Substitutions in a minibinder against a Rickenella mellea DUF4402 protein

The target is a DUF4402 domain-containing protein from Rickenella mellea, or possibly one domain of it.

Target sequence: MQFSLLFVTLASALSAFAQFNIALPTPGQTLHPGQSFTVRVEKLDVLSLTTEVGIAIGLSNGQPVMGFEDASHNMYTILFAGPFSPQPESPGGTTLFQDYSVTVPSSFTPGESVLNVGRAALFGRGPYLGTDILNVTVTLA

The site combines largely nonpolar strand residues, including Val53, Ile78 and Leu129, with loops around Met75 and Pro127. The binder has 63 residues and faces the site with its strands and a helix.

Starting binder: MEEKVTFKDGSEVTIKDKDDKNVIYSIKNKDGKEMAFKIPKSDVPNFKATLERIKKAYDKMAQ

Nothing here is measured: all structures and effects on binding are computed. Each variant is built from and compared with the reference, the best design so far. Substitutions always refer to the binder.

Variant 1. K33R and F37Y alter the fourth strand, where Lys33 grazes target Thr131 and Asp132, and Phe37 rests on target Ala56, Met75 and Ile78. The variant is predicted to bind worse and has no reliable pose. A hydroxyl may suit that nonpolar patch poorly, but either substitution could be responsible.

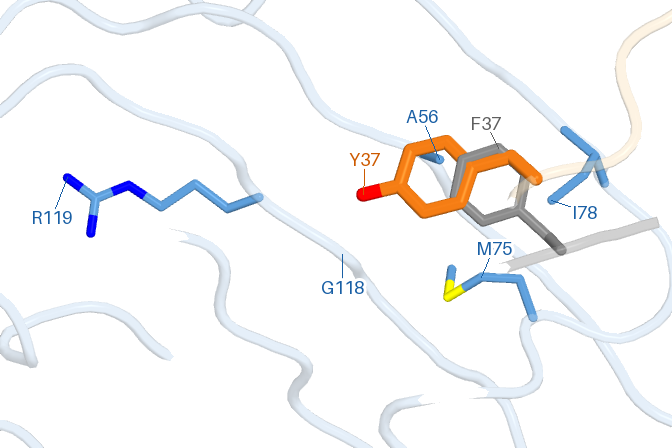
F37Y near target Ala56, Met75 and Ile78, with the old side chain gray, the new one orange and target residues blue. The close-ups each come from a single predicted structure, whose polar contacts are dashed; the text goes by what most predictions agree on, which may be fewer bonds.

Variant 2. I39R replaces a strand residue that brushes target Ile78, and F47R a helix residue lying against target Ile78 and Ala81. The predicted verdict is an impaired binder, with uncertain placement. Charges are plausibly costly beside these nonpolar groups.

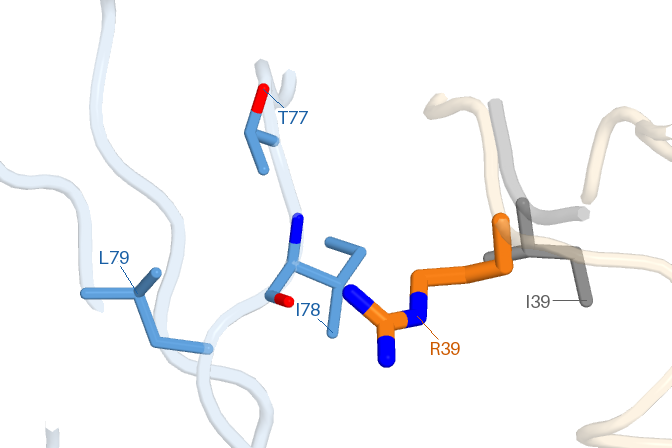
I39R, overlaid on the reference pose, near target Thr77, Ile78 and Leu79.

Variant 3. I27F and N46D change third-strand Ile27, which contacts target Leu129 and Thr131, and helical Asn46, which just reaches target Ala81. Predicted affinity sinks below the reference, and no dependable pose emerges. Either the ring's bulk or the new charge could be at fault.

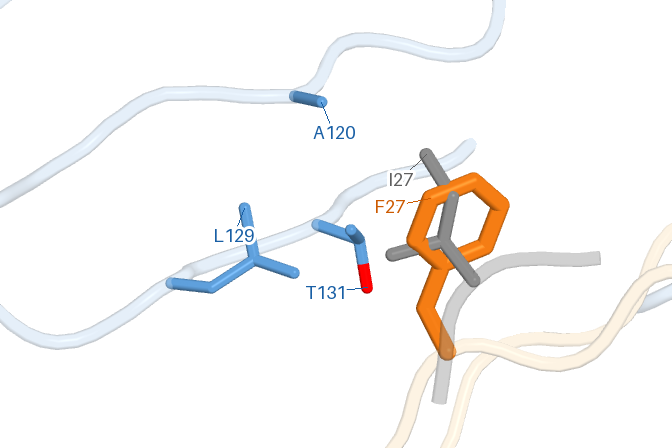
I27F near target Ala120, Leu129 and Thr131.

Variant 4. Y25F and R53K come together. Third-strand Tyr25 has no lasting target contact, while helical Arg53 hydrogen-bonds to the backbone of target Val53 and leans on target Pro83. The variant is predicted to bind far worse, with its position unresolved. Lysine may not reproduce arginine's hydrogen bond, or the lost tyrosine hydroxyl may matter within the binder.

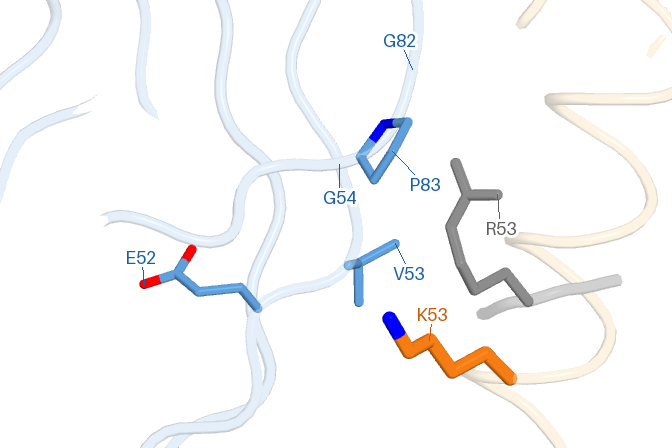
R53K near target Glu52, Val53 and Pro83.

Variant 5. F47Y adds a hydroxyl to the helix ring that meets target Ile78 and Ala81. The prediction is an impaired binder without a trustworthy pose. This lone substitution suggests that the position has little room for an extra polar group.

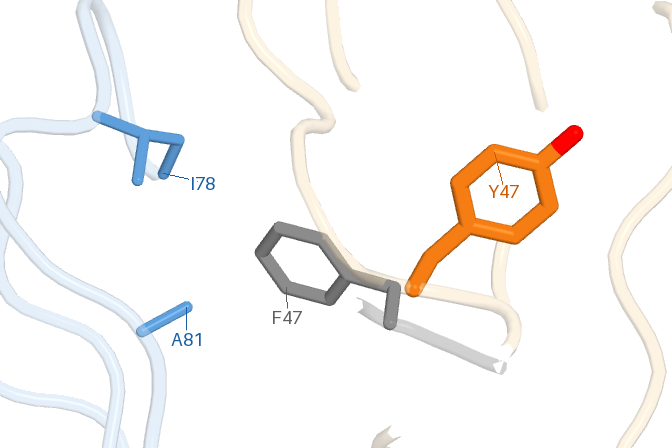
F47Y near target Ile78 and Ala81.

Variant 6. Y58V and M61V shorten helix side chains. Tyr58 lies against target Leu122 and Pro127 and hydrogen-bonds to the latter's backbone; Met61 touches those residues plus target Leu49 and Thr51. Modelled affinity falls below the reference, and the pose is uncertain. Valine probably lacks the reach needed at one or both positions, and it also favors helices less.

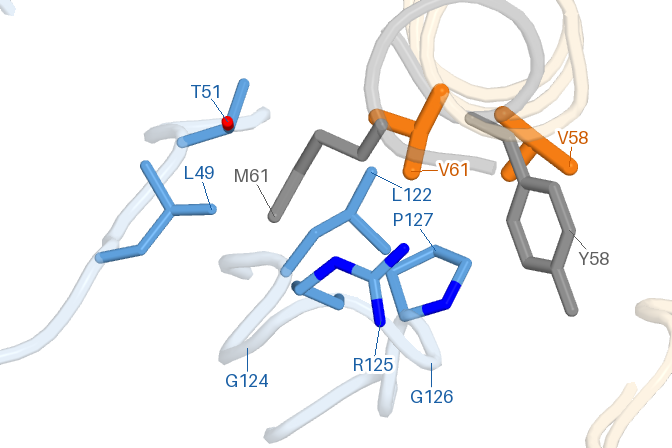
M61V and Y58V near target Leu49, Thr51, Leu122 and Pro127.

Variant 7. N29S changes a third-strand residue that skims target Leu129, and M61Q replaces the methionine against target Leu49, Thr51, Leu122 and Pro127. The variant is predicted to bind better and becomes the reference. Gln61 still meets Leu49 and Pro127, and hydrogen-bonds to Thr51 and the backbone of target Leu122 and Gly124. Ser29 only grazes target Leu129, Gly130 and Thr131. Binder Met35 gains contact with target Met75, while binder Arg53 loses target Pro83. An amide satisfying exposed polar groups is an attractive explanation, though neither substitution is tested alone.

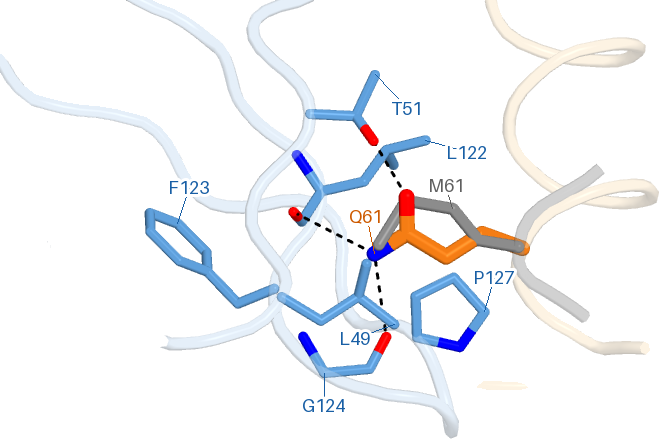
M61Q near target Thr51, Leu122, Gly124 and Pro127.

Variant 8. I27F and M35F put rings on the strands. Ile27 contacts target Leu129 and Thr131, and Met35 spreads across target Met75, Gly118, Arg119, Thr131 and Ile133. The computed verdict is an impaired binder that cannot be placed with confidence. Rigid rings may crowd this surface; I27F has now appeared in two losing pairs, but never alone.

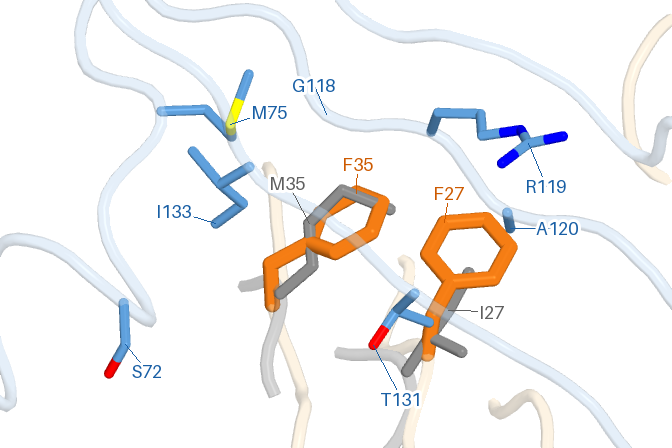
M35F and I27F near target Met75, Arg119, Thr131 and Ile133.

Variant 9. F7Y modifies the first-strand ring resting on target Leu129. Affinity is predicted to drop below the reference, with no reliable pose. Leucine's side chain offers the hydroxyl no partner, so burying it may be costly.

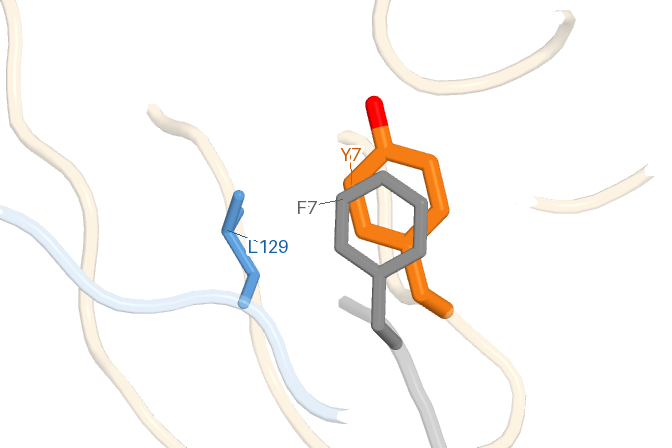
F7Y beside target Leu129.

Variant 10. K28R changes a third-strand residue with no persistent target contact. The variant is predicted to bind about as well and is not kept. Arg28 also stays clear of the target, so preserving the charge here probably changes little.

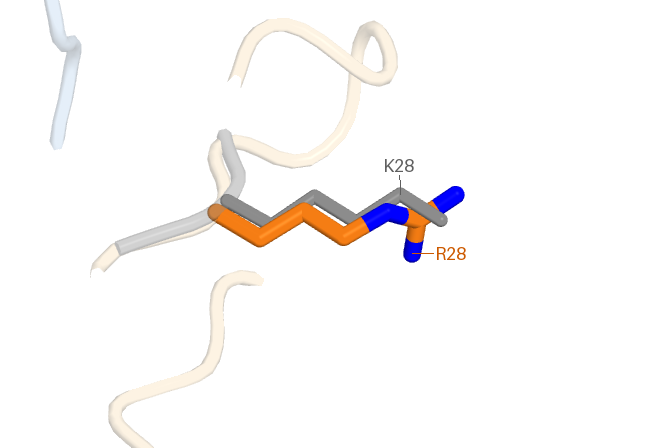
K28R, with no target residue close enough to be drawn.

Variant 11. Y58Q replaces the helix tyrosine that contacts target Leu122 and Pro127 and hydrogen-bonds to the Pro127 backbone. The prediction is a severely impaired binder with an unresolved pose. Glutamine can form hydrogen bonds, but probably cannot match the ring's reach and broad packing face.

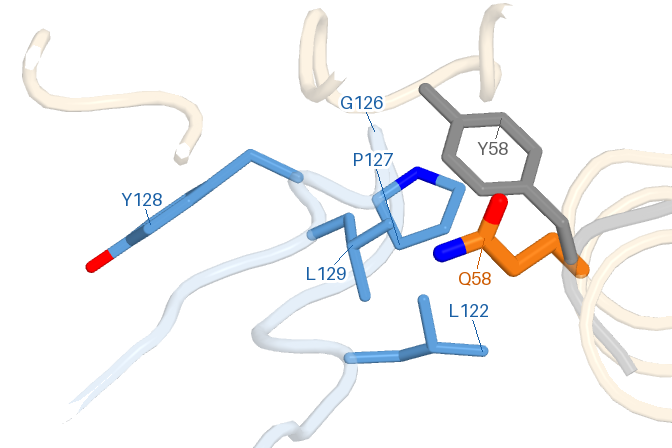
Y58Q, overlaid on the reference pose, near target Leu122, Pro127 and Leu129.

Variant 12. F47I and Q61F alter the helix. Phe47 now only brushes target Ala81, while Gln61 hydrogen-bonds to target Thr51 and the backbone of Leu122 and Gly124. Predicted affinity sinks far below the reference, and placement is uncertain. Phenylalanine cannot supply those bonds, although isoleucine at 47 may also disturb the binder's own packing.

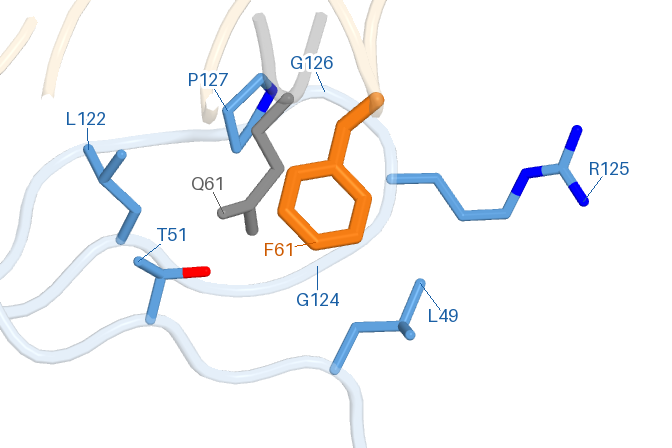
Q61F near target Thr51, Leu122 and Gly124.

Variant 13. F37L replaces the fourth-strand ring against target Ala56, Met75 and Ile78. The variant is predicted to bind far better and becomes the reference, retaining N29S and M61Q. Leu37 touches the same residues, but contacts appear elsewhere: binder Lys18 forms a salt bridge with target Asp70, binder Ile24 meets target Ser72, and binder Glu34 makes a backbone hydrogen bond with target Asn74. A smaller nonpolar side chain may let the strands settle closer to this loop, which also fits the loss with the tyrosine-containing variant 1.

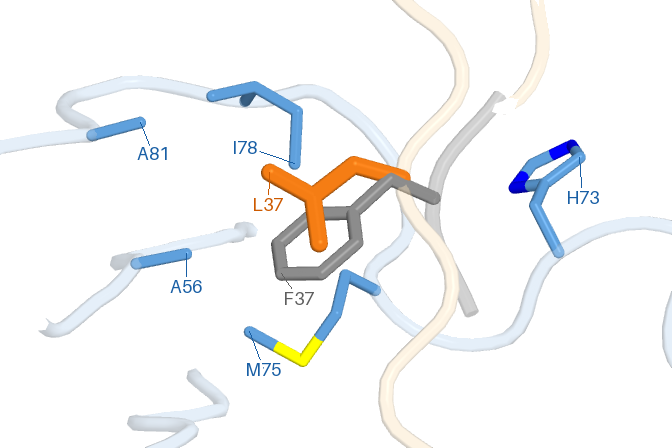
F37L near target Ala56, Met75 and Ile78.

Variant 14. K33I replaces the fourth-strand lysine, which in this reference forms a salt bridge with target Asp132. The computed verdict is a greatly impaired binder lacking a dependable pose. Losing the charge pair is a likely cause. Charge alone may not suffice, since variant 1 also lost with arginine here, albeit alongside F37Y.

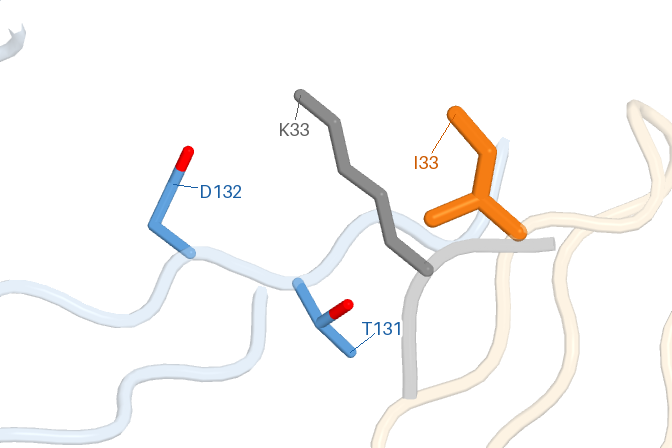
K33I near target Thr131 and Asp132.

Variant 15. Y58D puts an acid in place of the tyrosine that lies on target Leu122 and Pro127 and bonds to the latter's backbone. Modelled affinity falls far below the reference, with the pose unresolved. Like valine and glutamine, aspartate lacks the ring, and its carboxylate cannot donate a hydrogen bond to a backbone carbonyl.

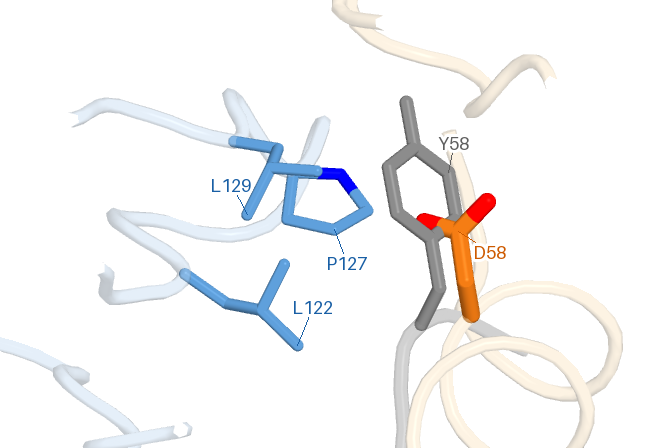
Y58D, overlaid on the reference pose, near target Leu122, Pro127 and Leu129.

Variant 16. S29V changes the third-strand serine, which now rests against target Tyr128. The variant is predicted to bind far worse. The pose shifts, and Val29 merely grazes target Leu129 and Gly130. Binder Asp43 and Phe47 gain contact with target Ile78, and Phe47 also with Ala56. However, binder Lys18 loses its salt bridge to target Asp70, Ile24 leaves target Ser72, and Asp31 loses its hydrogen bond to target Tyr128. A branched nonpolar side chain may fit poorly here and displace the strands.

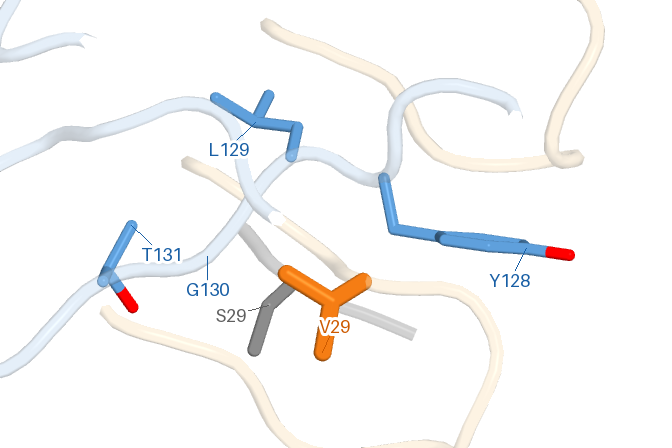
S29V near target Tyr128, Leu129 and Gly130.

The best design is variant 13, carrying N29S, F37L and M61Q. It is predicted to bind far better than the start, with a confidently modelled interface.

Final binder: MEEKVTFKDGSEVTIKDKDDKNVIYSIKSKDGKEMALKIPKSDVPNFKATLERIKKAYDKQAQ

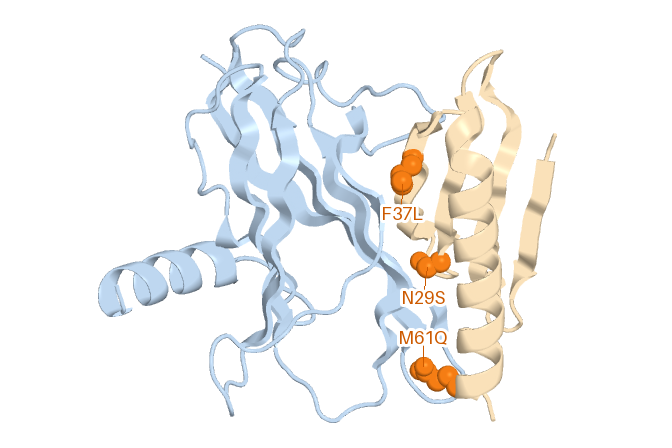
The final complex, with the target pale blue, the binder pale orange and side chains that differ from the start as orange spheres.

The predictions favor compact nonpolar packing bordered by well-placed polar groups. On the binder's strands, that means leucine at 37 against target Ala56, Met75 and Ile78, and phenylalanine at 7 on target Leu129. Ile27 and Met35 also carry packing, though they were changed only in pairs, and the backbone of Ala36 bonds to target Asn74 and Met75. Position 29 favors serine over valine, and Lys33 and Lys18 pair with target Asp132 and Asp70.

On the helix, the predictions favor phenylalanine at 47 by target Ala81 and tyrosine at 58 against target Leu122 and Pro127. Glutamine at 61, introduced together with Ser29, supplies hydrogen bonds to target Thr51 and the nearby backbone. The changes to avoid are added hydroxyls at 7 or 47, loss of the ring at 58, and branched nonpolar replacements at 29 or 33. Extra bulk on the contacting strands and new charges beside target Ile78 also look unfavorable, on the weaker evidence of paired substitutions.